# Side-chain recognition between a minibinder and a Flavobacteriales transferase

The target was a transferase from a Flavobacteriales bacterium, possibly a single domain of it.

Target sequence: MTFLNDKCQELREYIFLTIANNFTRLKILDPYRYLIYKLSGISINGKADIFGPLTIRPIGKASNIEVGMGTFLNTDIRFGCPKHKVIIGKNCQIGPRVCFETVNHGHIYEKDKGRGMNTNPIIIEDEVWIGCGAIILSGVRIGKGSIIAAGSVVNKSVPKQTIFGGVPAKKLKDL

Starting minibinder sequence: GDDDDDDDEYLRRFIFYDKNDDEIGSVDSEGESLISPEDVSEDDVDLLVRAEPDAVRIKAVRNGEEATVWVKKN

All structures and outcomes described here were computed rather than measured, and real binding may differ.

## The binder's second helix and second strand

The first step combined the binder substitutions Y10N and A51L, and computed binding went down sharply from the starting design, which served as the reference. A51, in the second helix, had rested against the target's P121 and I123, whereas Y10, in the first helix, had no stable contact. The variant could not be placed reliably on the target. Leucine may have been too bulky for the alanine site, though losing the tyrosine could also have disturbed the binder's fold.

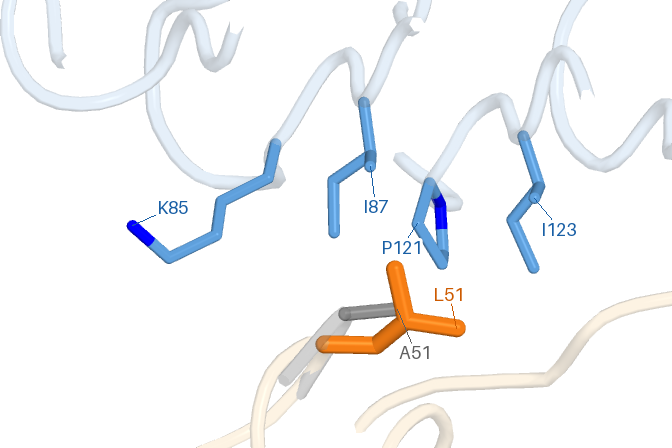
A51L is shown with target K85, I87, P121 and I123, with the old side chain gray, the new one orange and the target's residues blue. Dashes in these pictures mark polar contacts in a single prediction; a bond that most other predictions lack is treated as absent in the text.

With E30A and E52Y, predicted binding was reduced. E30, on the second strand, had touched target P159 and hydrogen-bonded to the backbone of target K160, while the loop residue E52 had hydrogen-bonded to target H84. No dependable binding mode emerged, and the loss could not be assigned to either substitution.

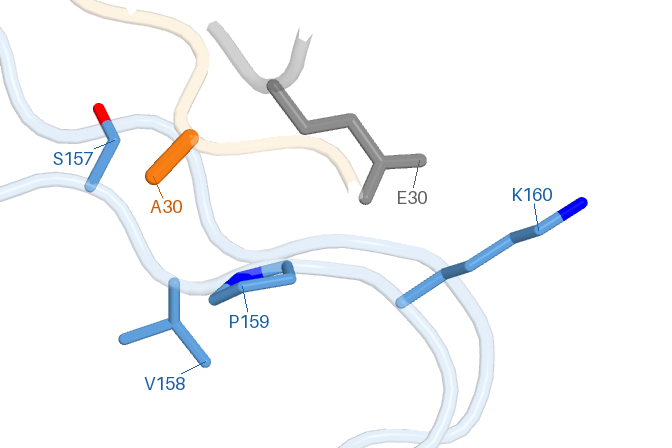
E30A is shown beside target S157, V158, P159 and K160.

L11H and S26L brought a large predicted loss. L11, on the first strand, had only grazed target S157, and S26, on the second, had formed a backbone hydrogen bond with target N120. The variant's position was uncertain, and these earlier contacts did not explain so large an effect.

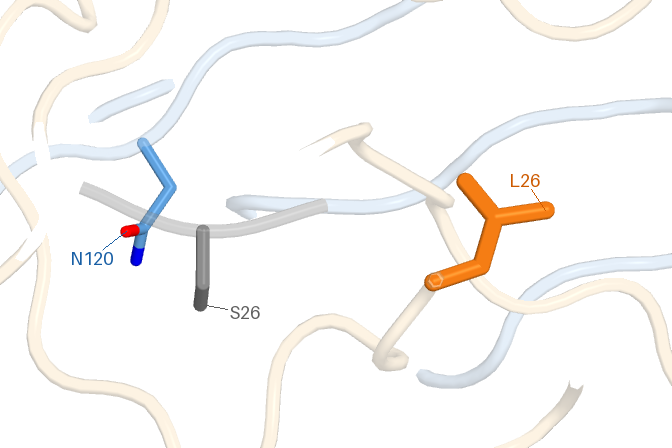
S26L is shown near target N120, with the variant overlaid on the reference's pose.

The pair V27I and E52V greatly improved predicted binding and became the reference. On the second strand, V27 had lain against target P121, I123 and R141; isoleucine, one carbon larger, kept these contacts and also reached target G139 and V140. V52 exchanged the hydrogen bond to target H84 for packing against that residue and P121. Binder A51 gained a main-chain hydrogen bond with target K85, while binder D28 lost one with target G139. Fuller nonpolar coverage around the target's P121 probably helped, although the share of each substitution was unknown.

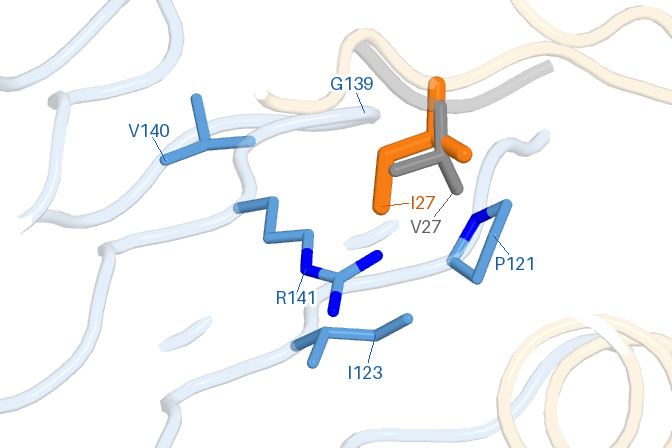
V27I is shown among target P121, I123, G139, V140 and R141.

## The nonpolar patch and its flanking charges

After F16D and R50I, computed binding went down steeply. F16, on the first strand, had packed against target P121, and R50, in the second helix, had formed a salt bridge with target E66. The variant had no convincing placement. A charge beside a nonpolar surface and the removal of an ion pair were both plausible causes.

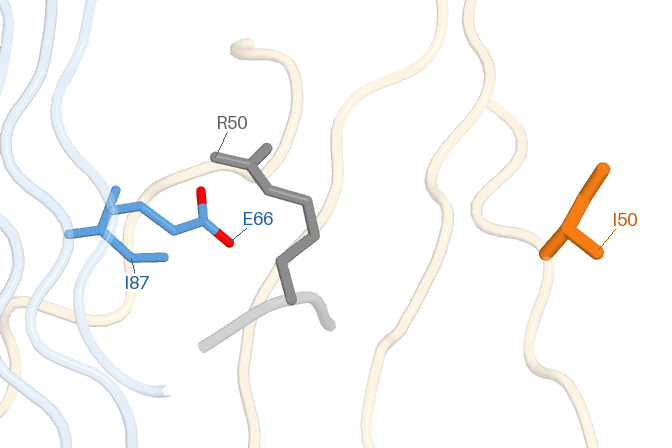
R50I is shown with target E66 and I87, with the variant superimposed on the reference's pose.

A step carrying S26N and D44W was far inferior by the score. Asparagine preserved the backbone hydrogen bond to target N120. In the second helix, tryptophan replaced the salt bridge between D44 and target R141 with packing against target I123. The added nonpolar contact may have been a poor exchange for the charge pair, though a cost from enlarging S26 could not be excluded.

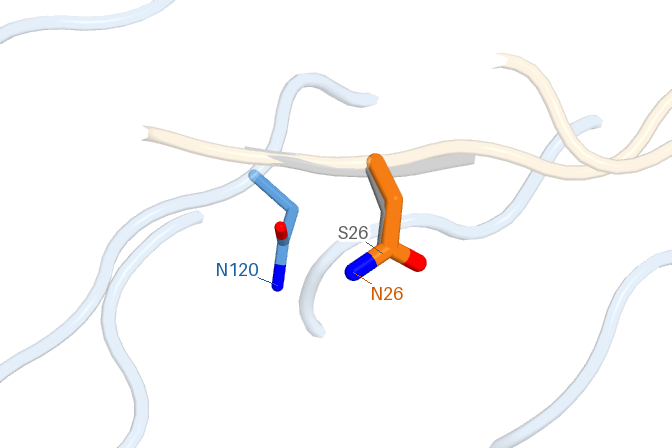
S26N is shown next to target N120.

Predicted binding was reduced by F16Y together with I27Q. Tyrosine met target P121 as phenylalanine had. Glutamine kept much of the isoleucine's packing and added hydrogen bonds to the backbone of target P121 and V140, while binder D44 came close to the like-charged target E125. An amide must shed water to enter an interface, and the new bonds may not have repaid that cost.

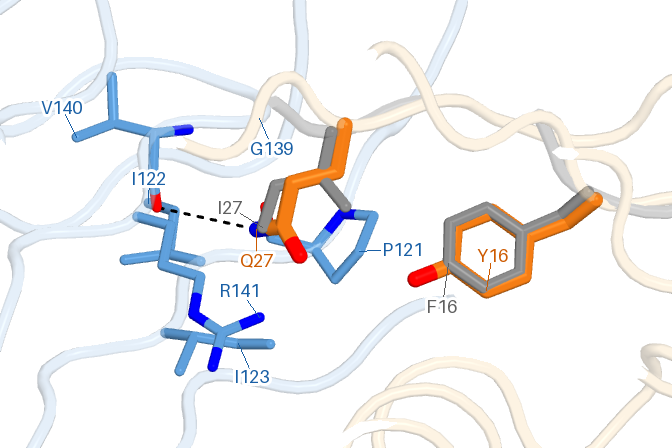
I27Q and F16Y are shown with target P121, I122, I123, G139, V140 and R141.

D7E and D44I gave a predicted loss. Position 7, in the first helix, had no persistent target contact before or after. Isoleucine at position 44 merely brushed target R141, which the aspartate had held by charge, so the missing salt bridge was the likelier explanation.

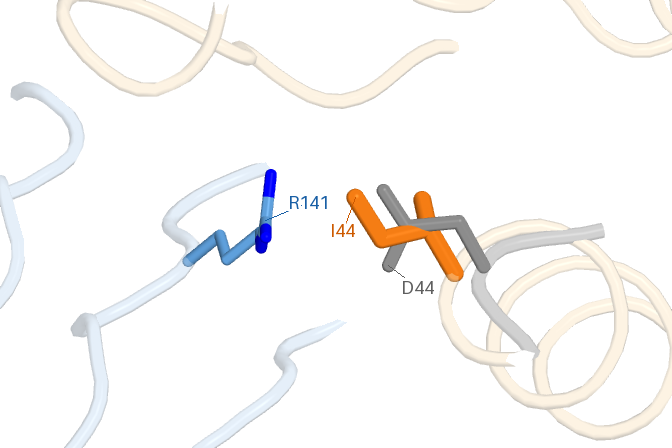
D44I is shown beside target R141.

## The contacts with the target's loops

When D8E was paired with V52P, predicted binding was greatly reduced. D8, in the first helix, had formed a salt bridge with target K156, and V52 had covered target H84 and P121. The resulting complex was too uncertain to interpret. Proline's restricted backbone may have reshaped the binder's loop, or the longer glutamate may have suited the lysine less well.

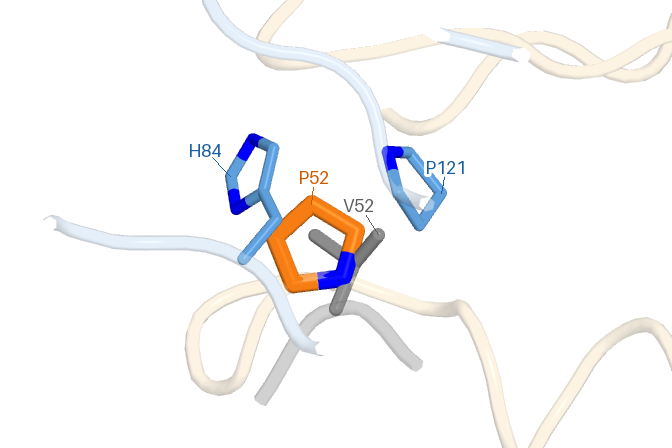
V52P is shown with target H84 and P121, with the variant placed in the reference's pose.

With D28S and E30A, both on the second strand, computed binding went up, and this variant became the reference. Serine kept the backbone hydrogen bond to target S157 and added another hydrogen bond to the same residue. E30 had by then only skimmed target K160, whereas alanine settled against target S157, V158 and P159. Binder I27 also gained contact with target I122. Smaller, uncharged side chains seemed to fit this target loop more closely. E30A had earlier accompanied a predicted loss, which suggested that E52Y or the different background had been responsible then.

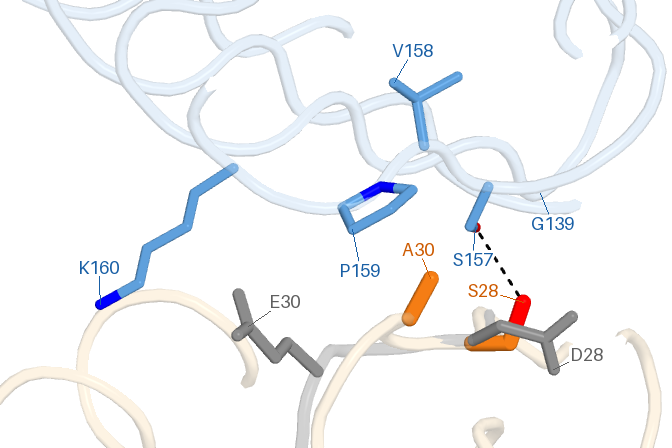
E30A and D28S are shown with target G139, S157, V158, P159 and K160.

S28A and L47F produced a large predicted loss. Alanine retained the backbone bond to target S157 but lacked the hydroxyl for the additional one. In the second helix, phenylalanine touched target I87 and I123, as leucine had. Elsewhere, binder I27 lost contact with target I122, and binder S29 lost its hydrogen bond to target R141. Either the missing hydroxyl or the bulkier ring could have shifted the second strand.

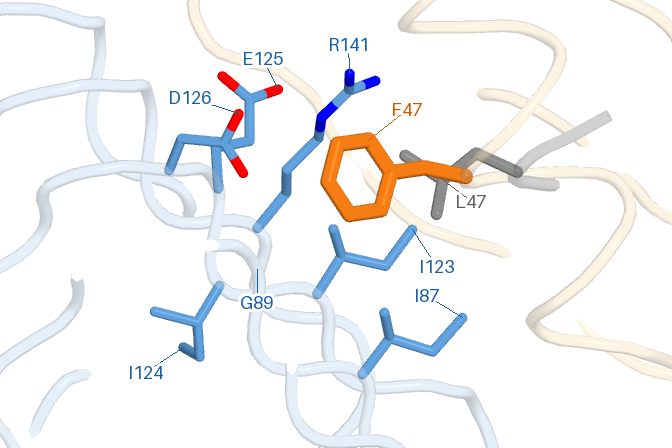
L47F is shown amid target residues including I87, I123, E125 and R141.

## The periphery and the centre of the interface

Y17F and S36K left predicted binding essentially unchanged, and the reference was kept. Neither position 17, on the first strand, nor position 36, in a loop, had a lasting target contact with either side chain. That probably explained why removing a hydroxyl and adding a charge mattered so little.

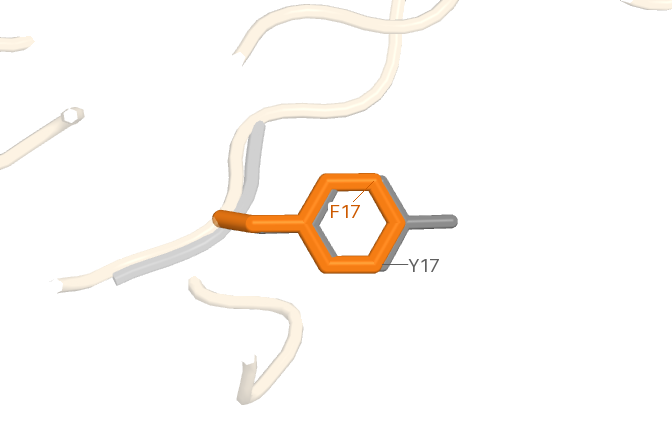
Y17F is shown with no target residue near enough to be drawn.

I27V and V52E, which restored two starting residues, were inferior by the score. Valine kept only target I123 and G139 from the isoleucine's broad footprint, and glutamate traded packing for the original hydrogen bond to target H84. The main-chain bond between binder A51 and target K85 disappeared, as did the contact of binder L47 with target I87. The reversal supported the value of I27 and V52 as a pair without separating them.

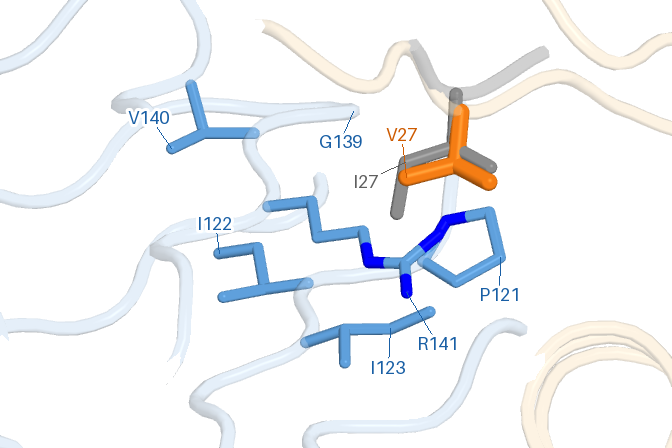
I27V is shown against target P121, I122, I123, G139, V140 and R141.

Computed binding went down markedly with I27L and A51E. I27 had spanned the target segments P121 to I123 and G139 to R141, while A51 had sat against target P121 and I123, its backbone bonded to target K85. No trustworthy arrangement was found for the variant. Glutamate may have forced bulk and charge into a small nonpolar site, and leucine's different branching may also have fitted poorly.

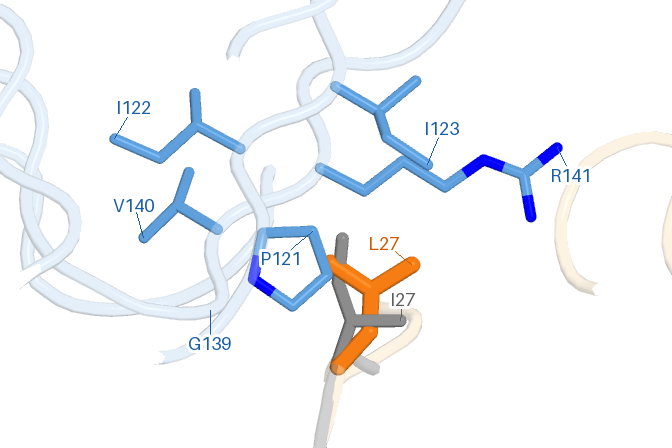
I27L is shown with target P121 to I123 and G139 to R141.

D44G and R50T, both in the second helix, led to a large predicted loss. Glycine hardly reached target R141, and threonine lay against target I87 in place of the arginine's pairing with target E66. Binder S29 also lost its hydrogen bond to target R141. Removing both salt bridges was the likely cause, perhaps compounded by the low helix propensity of the new residues.

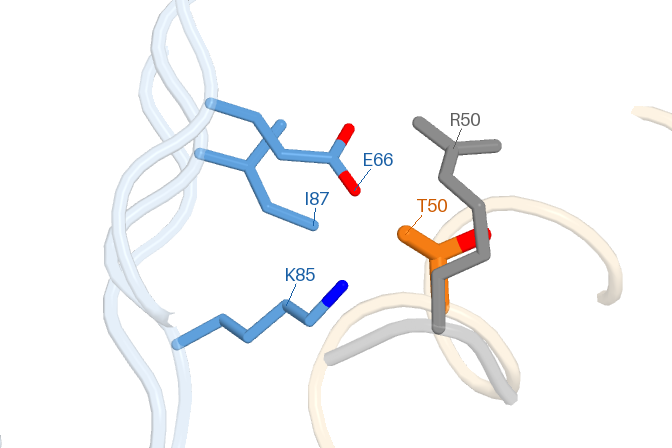
R50T is shown near target E66, K85 and I87.

## The interface as a whole

The best design carried V27I, D28S, E30A and E52V. It was far superior to the starting design by the score, and its interface was predicted with confidence.

Final minibinder sequence: GDDDDDDDEYLRRFIFYDKNDDEIGSISSAGESLISPEDVSEDDVDLLVRAVPDAVRIKAVRNGEEATVWVKKN

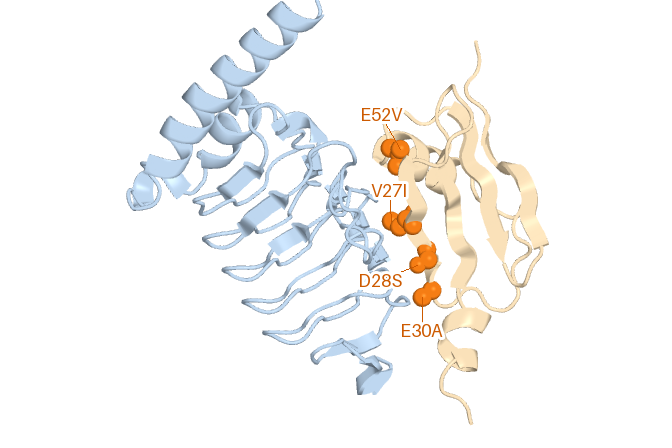
The whole final complex is shown with the target pale blue, the binder pale orange and the side chains that differ from the start as orange spheres.

The predictions favored closely fitted nonpolar side chains over the target's P121 and I123. Isoleucine at binder position 27 and valine at 52 had the strongest support, as a pair. F16, L47 and the small A51 completed this surface, although none was varied alone. Against the target loop from S157 to P159, the favored combination was a hydrogen-bonding serine at 28 and an alanine at 30.

Around that centre, the predictions favored complementary charges: binder D44 opposite target R141, and binder R50 opposite target E66. In the final design, binder D7 also paired with target K156. Binder S29 hydrogen-bonded to target R141, and backbone hydrogen bonds joined binder I24, S26 and A51 to target H84, N120 and K85, respectively.

Because substitutions always came in pairs, the features to avoid remained inferences. Predicted losses accompanied larger residues at binder positions 26, 47 and 51, aspartate or tyrosine at 16, tyrosine, proline or glutamate at 52, and alanine at 28. They also accompanied every replacement tried for I27, D44 or R50, even those that offered new hydrogen bonds or new nonpolar contacts.